User: Which surface does this minibinder cover on its target, a VOC family protein from Actinomycetes?

Target: MPTSRVQLALNVEDVTAATAFYSTLFGVSPHKQRDGYANFEIEDPPLKLVLIENPGAQESLNHIGVESPTSEDVSAALARFRDVGLTATVAEQDFCCHAVQDKVFVEAPDVPNGWWEFYAVTDDSPANPEGLTTSACEVACNGQDNAEQDGAEQDASAGSVCCG

Starting binder: GEFSKKERKEIAEEIEKRGFGGVLNKQKDQNLSKKVLLRLLKIYREVLEKQGFSERSIKFFMKIGANQVKKYLRYQKRKAKQ

Predicted structure:
């Protein structure tokens, strides 16, 4: 049975250069590449490595999470978090990192953005990404404290920079 | 117009179940106005507060919610143009 894997999402200066470096480091090709974005699915150790082009970012770590194989795994995790008194909220069918995901955010100390995300990919290559909702990781990809939600909209260019 | 007390409770329960984005996705074909979307966003904040999130986290999730409202409106505009 497939297992969960840790997600590490990094802010990088140049995603092309970073992709080449991590391909060499782990000895694998990227799983997904988009403008300003790449990810790797590494079997040993189990790791979802996400690279987000974000020059000048104050922190190297964009966000962290756990990717599980199914939405049922995410639902089970949510039930457990609530049973033990953690603060968690749902983002069903969230568009993140060029994929549709069912996820839970868990408030946590001492981590980027103040949360872990626990998610499962339900559609890795959605046909109509423009109408999909945008996750917290899109906000994190655009930097912290940026009040600049100015009108520079990411249009049909698939300019949604995302994570996970 | 405005949401009744019963409707607000039902909306809050849906947000707890699906998240804010999930509620908006279910309403994709309803042509909700900006005014209605902002009222939904206010309910979303109330849900997060009741769930016990810190103000820092709520501020972050409200930025996400605002972006989701913008994307909903952009989607409606593109759909109407086609």
């Amino acid at each position: 049975m497939p297992t969960s894997r840790v997600q590490l999402a990094l802010n990088v200066e140049d995603v092309t250069a970073a992709t080449a470096f991590y391909s060499t480091l782990f000895g694998v090709s990227p799983h997904k590449q988009r403008d300003g974005y790449a990810n790797f699915e590494i079997e040993d150790p189990p790791l979802k490595l996400v690279l987000i082009e974000n020059p000048g970012a104050q922190e190297s770590l964009n966000h962290i999470g756990v990717e599980s194989p199914t939405s049922e795994d995410v639902s089970a995790a949510l039930a457990r978090f609530r049973d033990v008194g953690l603060t968690a909220t749902v983002a069903e069918q969230d568009f993140c990192c060029h994929a549709v995901q069912d996820k839970v955010f868990v408030e946590a100390p001492d981590v980027p953005n103040g949360w872990w995300e626990f998610y499962a990919v339900t559609d890795d290559s959605p046909a109509n990404p423009e109408g999909l909702t945008t996750s917290a990781c899109e906000v994190a990809c655009n930097g912290q404290d940026n009040a600049e939600q100015d009108g520079a909209e990411q249009d049909a260019s698939a300019g949604s920079v995302c994570c996970g | 117009g405005e949401f009744s007390k019963k409707e607000r409770k039902e909306i809050a329960e849906e947000i707890e179940k699906r998240g804010f984005g999930g509620v908006l996705n279910k309403q994709k074909d309803q042509n909700l106005s900006k005014k209605v979307l902002l009222r939904l966003l206010k309910i979303y904040r109330e849900v997060l507060e009741k769930q016990g999130f810190s103000e820092r986290s709520i501020k972050f999730f409200m930025k996400i919610g605002a972006n989701q409202v913008k994307k909903y409106l952009r989607y409606q505009k593109r759909k109407a143009k086609q």

Model: It covers the target's strands around Thr89, Phe105, Glu107 and Trp115, the loop at Glu92, and a loop and helix running from Thr134 to Ala140. The binder's fourth helix supplies much of the contact. No binder here has been made or tested, so structures and outcomes alike are predictions.

User: With the starting binder as the current lead, would R8K/I58V/Q68M leave binding unaffected?

Model: Yes, predicted binding is essentially unchanged, and the lead stays. Binder positions 8 and 58 make no lasting contact before or after. In helix 4, Gln68 hydrogen-bonds to the target's Thr134 backbone, whereas methionine only grazes target Asp94 in a shifted pose. That bond appears dispensable here.

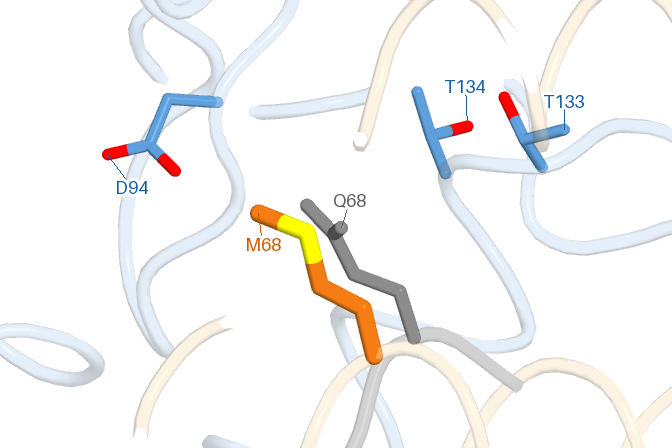
Q68M near target Asp94, Thr133 and Thr134, with the old side chain gray, the new one orange and target residues blue. The close-ups each come from a single predicted structure, whose polar contacts are dashed; the discussion ignores those that don't recur across predictions.

User: Where does F61N/K63Y/K70E land relative to the current lead?

Model: Far below it in predicted binding. In the lead's fourth helix, Phe61 rests against target Phe105 and Trp115, Lys63 lies on target Val139, and Lys70 skims target Glu153. The design has no reliable placement. Losing aromatic packing to a small, polar asparagine is a plausible cause, but the three replacements cannot be separated.

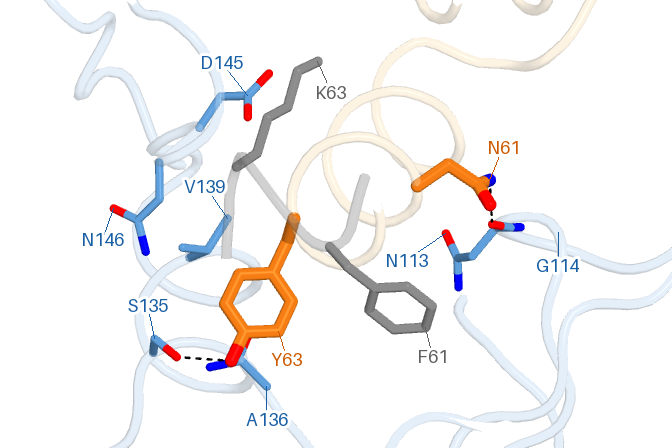
K63Y and F61N with target Asn113, Gly114, Ala136 and Val139.

User: Does G19Y improve binding over the current lead?

Model: No, predicted binding declines sharply. The binder's loop residue Gly19 makes a backbone hydrogen bond with target Val90, and with tyrosine the model finds no convincing complex. Glycine allows close approach and unusual backbone angles, either of which a bulky ring could spoil.

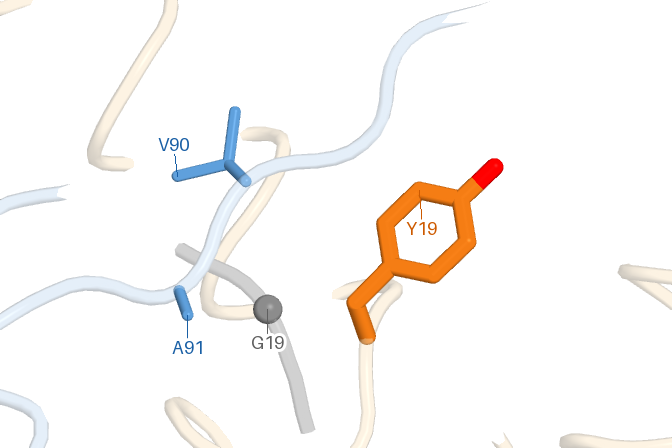
G19Y laid onto the earlier design's pose, beside target Val90 and Ala91.

User: Evaluate S57D against the current lead.

Model: It probably underperforms. Ser57, early in binder helix 4, hydrogen-bonds to target Glu107. Aspartate leaves the pose uncertain, likely because it puts one negative charge beside another.

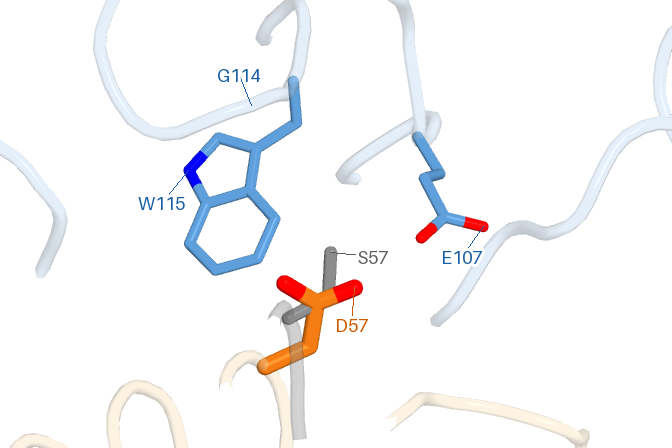
S57D with target Glu107, Gly114 and Trp115.

User: Is it true that F60G/I64D would make no difference to binding?

Model: Yes, it is predicted to make little difference, so the lead stays. Binder Phe60 covers target Asn113, Trp115, Ala136, Val139 and Ala140, while Ile64 meets target Ser135, Ala136 and Val139. Glycine holds no contact, aspartate keeps only Ala136, and the binder shifts, losing Gln68's hydrogen bond. The contacts do not explain why this is tolerated.

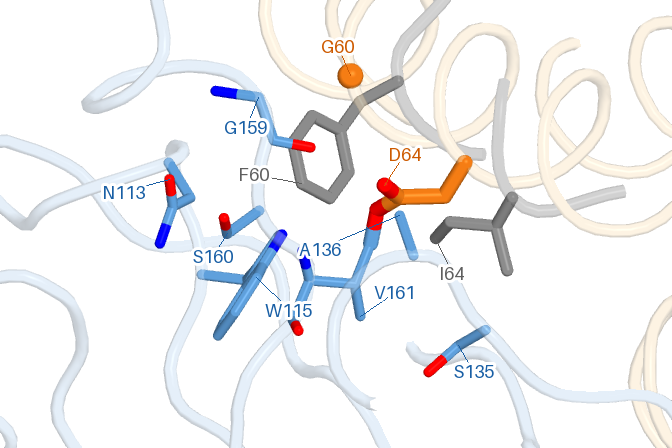
I64D and F60G with target Asn113, Trp115, Ser135 and Ala136.

User: Where does G22A/F53Y fall?

Model: Below the lead in the predictions, with no dependable pose. Gly22, in binder helix 2, just brushes target Glu92. Phe53, in the loop before helix 4, sits on target Thr87, Ala88, Thr89 and Glu107. Either the added methyl or the added hydroxyl could crowd the interface.

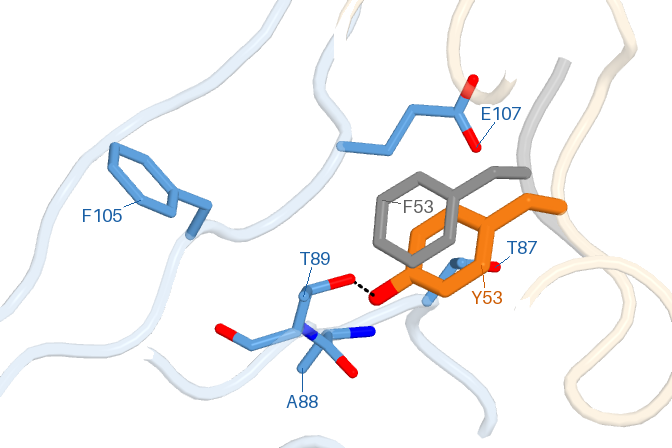
F53Y with target Thr87, Ala88, Thr89, Phe105 and Glu107.

User: Compared with the current lead, does R56K bind better?

Model: No, computed binding is on a par, and it is not kept. Arg56 in binder helix 4 only grazes target Asn113 and Gly114. Lysine retains the charge without a persistent contact, so little seems at stake.

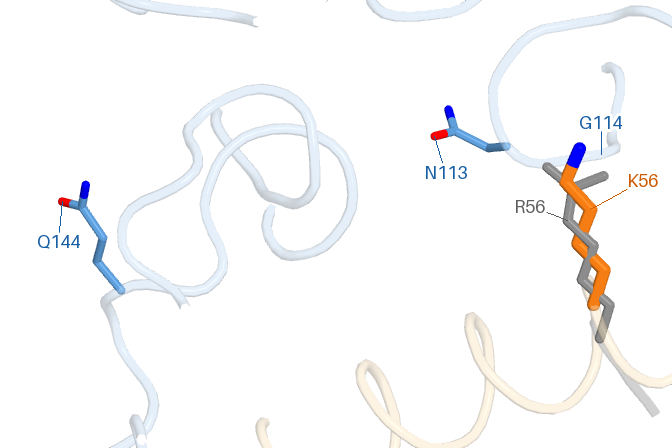
R56K near target Asn113, Gly114 and Gln144.

User: How do you assess N25R/I64V/R74K?

Model: It probably outperforms the lead, and takes its place. In binder helix 2, Asn25 hardly reaches target Gln93 and Thr133, but the longer arginine lies along Gln93 and hydrogen-bonds to the backbones of Glu92 and Gln93. Binder Val64 keeps target Ala136 and Val139 while releasing Ser135, and Lys74 gives up arginine's salt bridge to target Asp155.

Elsewhere, binder Gln51 gains a backbone hydrogen bond with target Thr87, and Gly19 loses its bond to Val90. Arg25 is a plausible source of the gain, though it is not isolated.

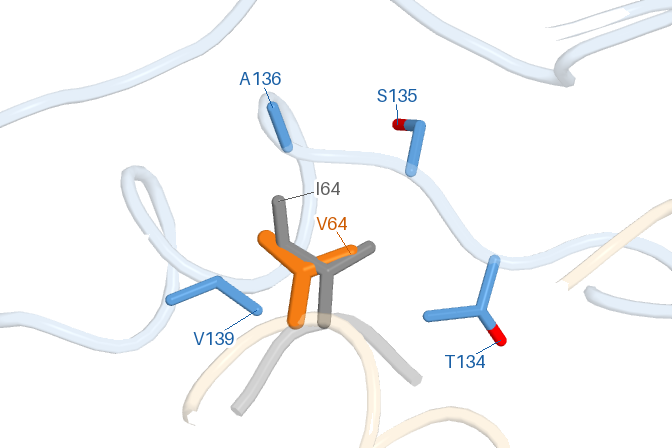
I64V with target Thr134, Ser135, Ala136 and Val139.

User: Would R25N/F53Y/K71R leave binding as it is?

Model: No, predicted binding drops steeply, and no trustworthy pose emerges. The design removes Arg25's hold on the target's Glu92 loop, adds a hydroxyl to Phe53, and alters Lys71 in helix 4, which forms a salt bridge with target Glu138. Any of these could contribute.

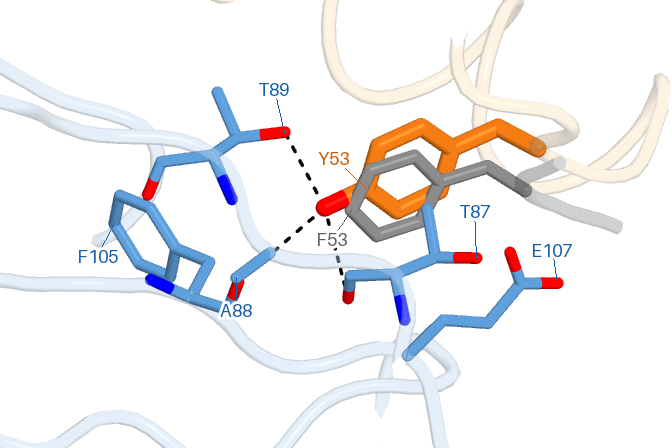
F53Y beside target Thr87, Thr89, Phe105 and Glu107.

User: Where does E16L stand against the current lead?

Model: On par in modelled binding, so it is not adopted. Glu16, in binder helix 1, is marginally in touch with target Arg82 and Val90, while Leu16 bonds to Arg82 through its backbone. Binder Arg18 loses its salt bridge and backbone bond to target Glu92 as Arg25 takes up a salt bridge there. These and other rearrangements appear to cancel.

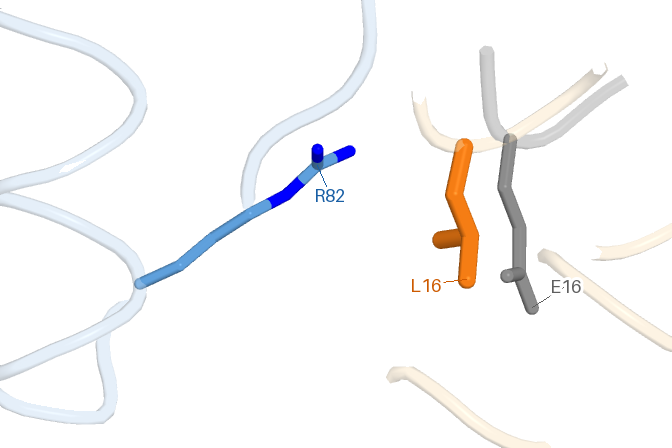
E16L beside target Arg82.

User: Is binding improved with K63P/A66E?

Model: No, it is expected to decline, and the placement becomes unclear. Binder Lys63 leans on target Val139, and Ala66 is just within reach of target Asp150. Proline may disrupt helix 4, and glutamate may be repelled by the aspartate.

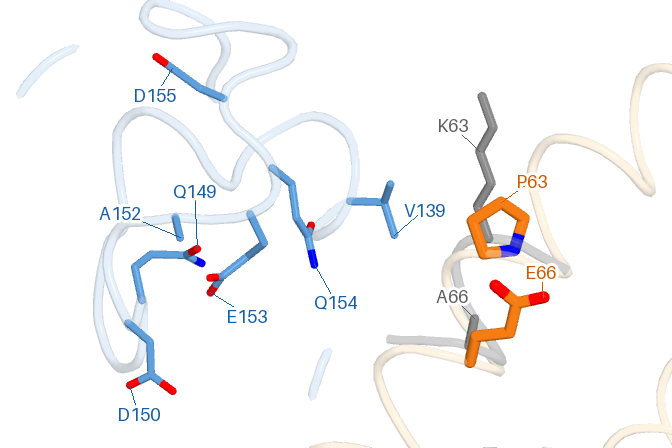
K63P and A66E with target Val139, Asp150, Glu153 and Asp155.

User: Evaluate R18I/R25Q.

Model: It probably underperforms the lead. Arg18, in binder helix 1, makes a salt bridge and a backbone bond with target Glu92, while Arg25 bonds to the same loop's backbone. Without them, no pose is well supported. Removing both positive charges near a glutamate may be the problem.

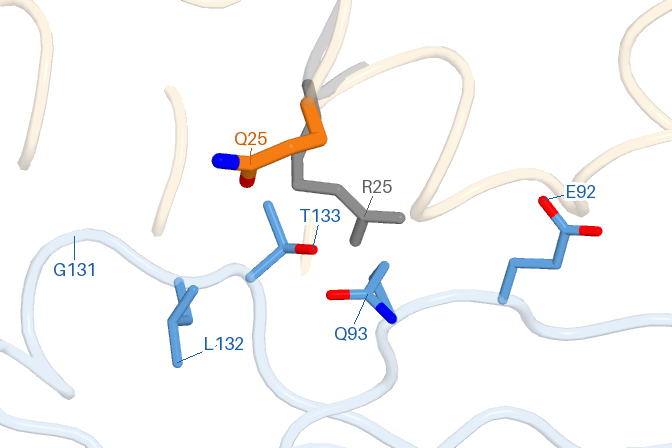
R25Q with target Glu92, Gln93, Leu132 and Thr133.

User: Is it true that Q68N would not affect binding?

Model: Yes, the prediction is about the same, and Gln68 stays. The shorter amide preserves the binder's packing and hydrogen bond at target Thr134 and also meets Thr133, so it appears to do the same job.

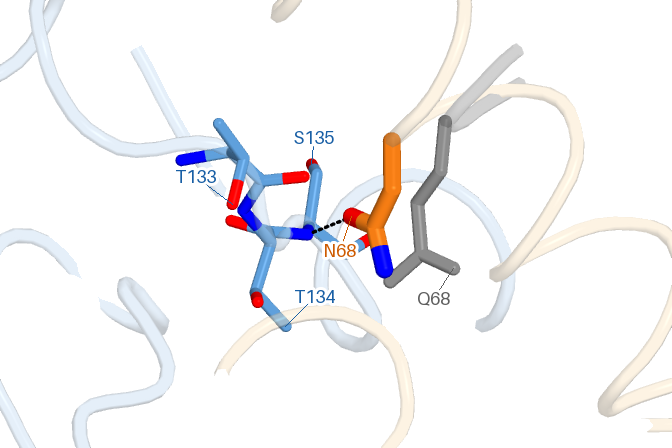
Q68N with target Thr133, Thr134 and Ser135.

User: Where does E16D land?

Model: Above the lead in predicted binding, and it is carried forward. Where binder Glu16 only brushes target Arg82, aspartate forms a salt bridge. The charge is unchanged, so the shorter side chain probably positions it better. Binder Gln51 also trades its bond with target Thr87 for packing on Thr89.

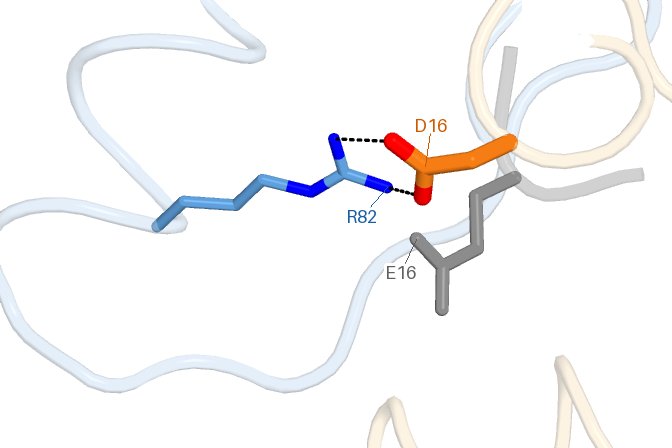
E16D beside target Arg82.

User: Does S57L/N67K bind better than the current lead?

Model: Yes, predicted binding improves greatly, making this the new lead. Binder position 57 exchanges its hydrogen bond to target Glu107 for leucine packing against Glu107, Gly114 and Trp115. Further along helix 4, Asn67 only skims target Thr134, Val139 and Asp145, whereas lysine settles on Val139. Both may bury more nonpolar surface, but their shares of the gain are unknown.

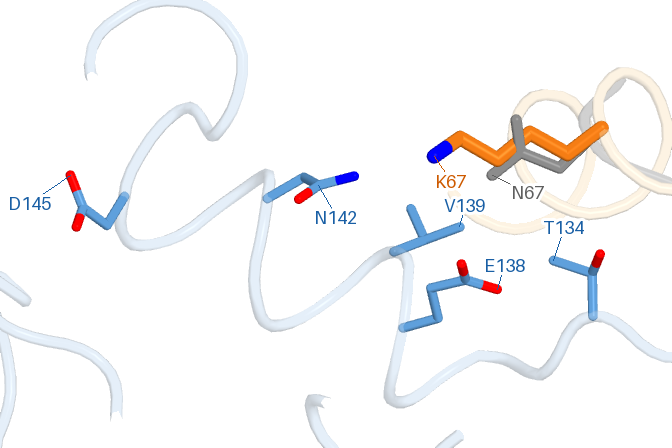
N67K with target Thr134, Glu138, Val139 and Asp145.

User: What is your evaluation of F53Y/V64I/K71R?

Model: It probably underperforms by a wide margin, with no credible pose. In the lead, Phe53 sits on the target's strands, Val64 meets target Ala136 and Val139, and Lys71 now packs against and hydrogen-bonds to target Thr134. Each replacement adds bulk. Every design containing F53Y fares worse, which makes it suspect, although it never appears alone.

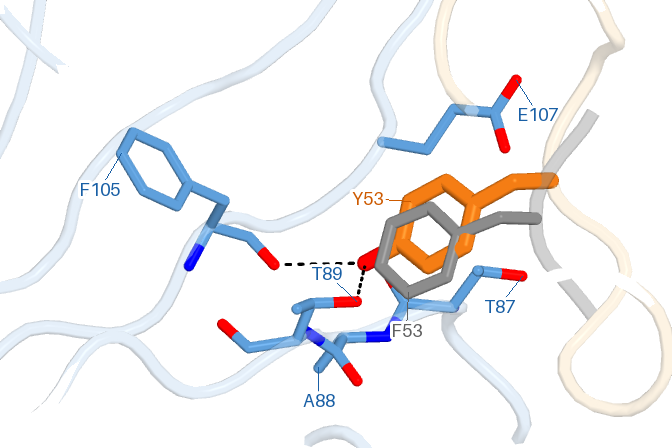
F53Y among target Thr87, Ala88, Thr89, Phe105 and Glu107.

User: Would F60G leave binding unaffected?

Model: No, predicted binding drops. Binder Phe60 spans target Trp115, Ala136, Val139 and Ala140, while glycine merely grazes target Asn142 and Asn146. Binder Phe61 picks up Val139, but Lys67 loses it. The ring's packing seems useful in this lead. Its removal is tolerated in F60G/I64D, perhaps because that design has different neighbors and a shifted pose.

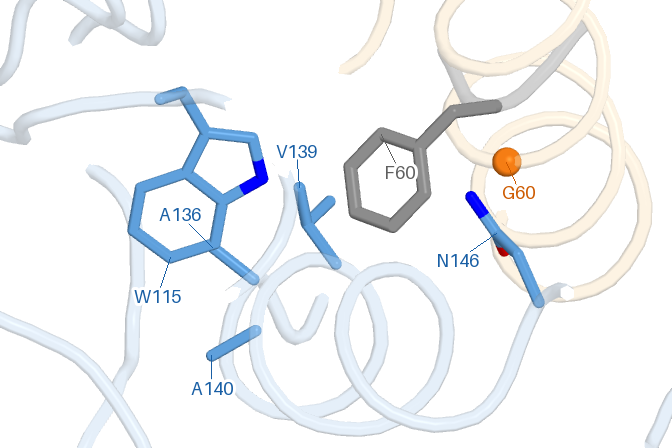
F60G with target Trp115, Ala136, Val139, Ala140 and Asn146.

User: Which design is best overall, and what does this target want from a binder?

Model: The best carries E16D/N25R/S57L/I64V/N67K/R74K. Its predicted binding is far better than the starting binder's, with a confidently modelled interface.

Final binder: GEFSKKERKEIAEEIDKRGFGGVLRKQKDQNLSKKVLLRLLKIYREVLEKQGFSERLIKFFMKVGAKQVKKYLKYQKRKAKQ

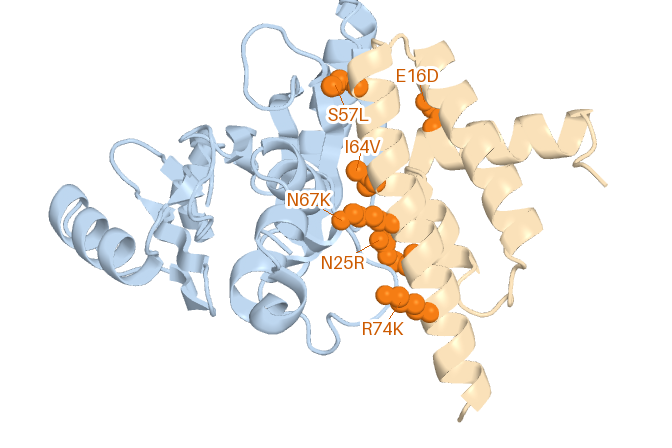
The final complex, with the target pale blue, the binder pale orange and side chains that differ from the start as orange spheres.

The predictions favor a nonpolar center: binder Phe53 on the target's Thr87 to Thr89 strand, Leu57 against Gly114 and Trp115, Phe61 on Phe105, and Phe60 and Val64 over Ala136 and Val139, with Lys67 alongside. Around it, they favor a short acid at binder position 16 for target Arg82, arginines at 18 and 25 for the Glu92 loop, and hydrogen bonding from Ser54 to target Glu107 and from Gln68 and Lys71 to Thr134. Binder positions 56 and 68 tolerate the replacements tried.

They most clearly disfavor tyrosine at binder position 19, aspartate at 57 and, in the final design, glycine at 60. Tyrosine at 53, asparagine at 61, proline at 63, arginine at 71 and the loss of both Arg18 and Arg25 also look worth avoiding, though that evidence comes only from combined replacements.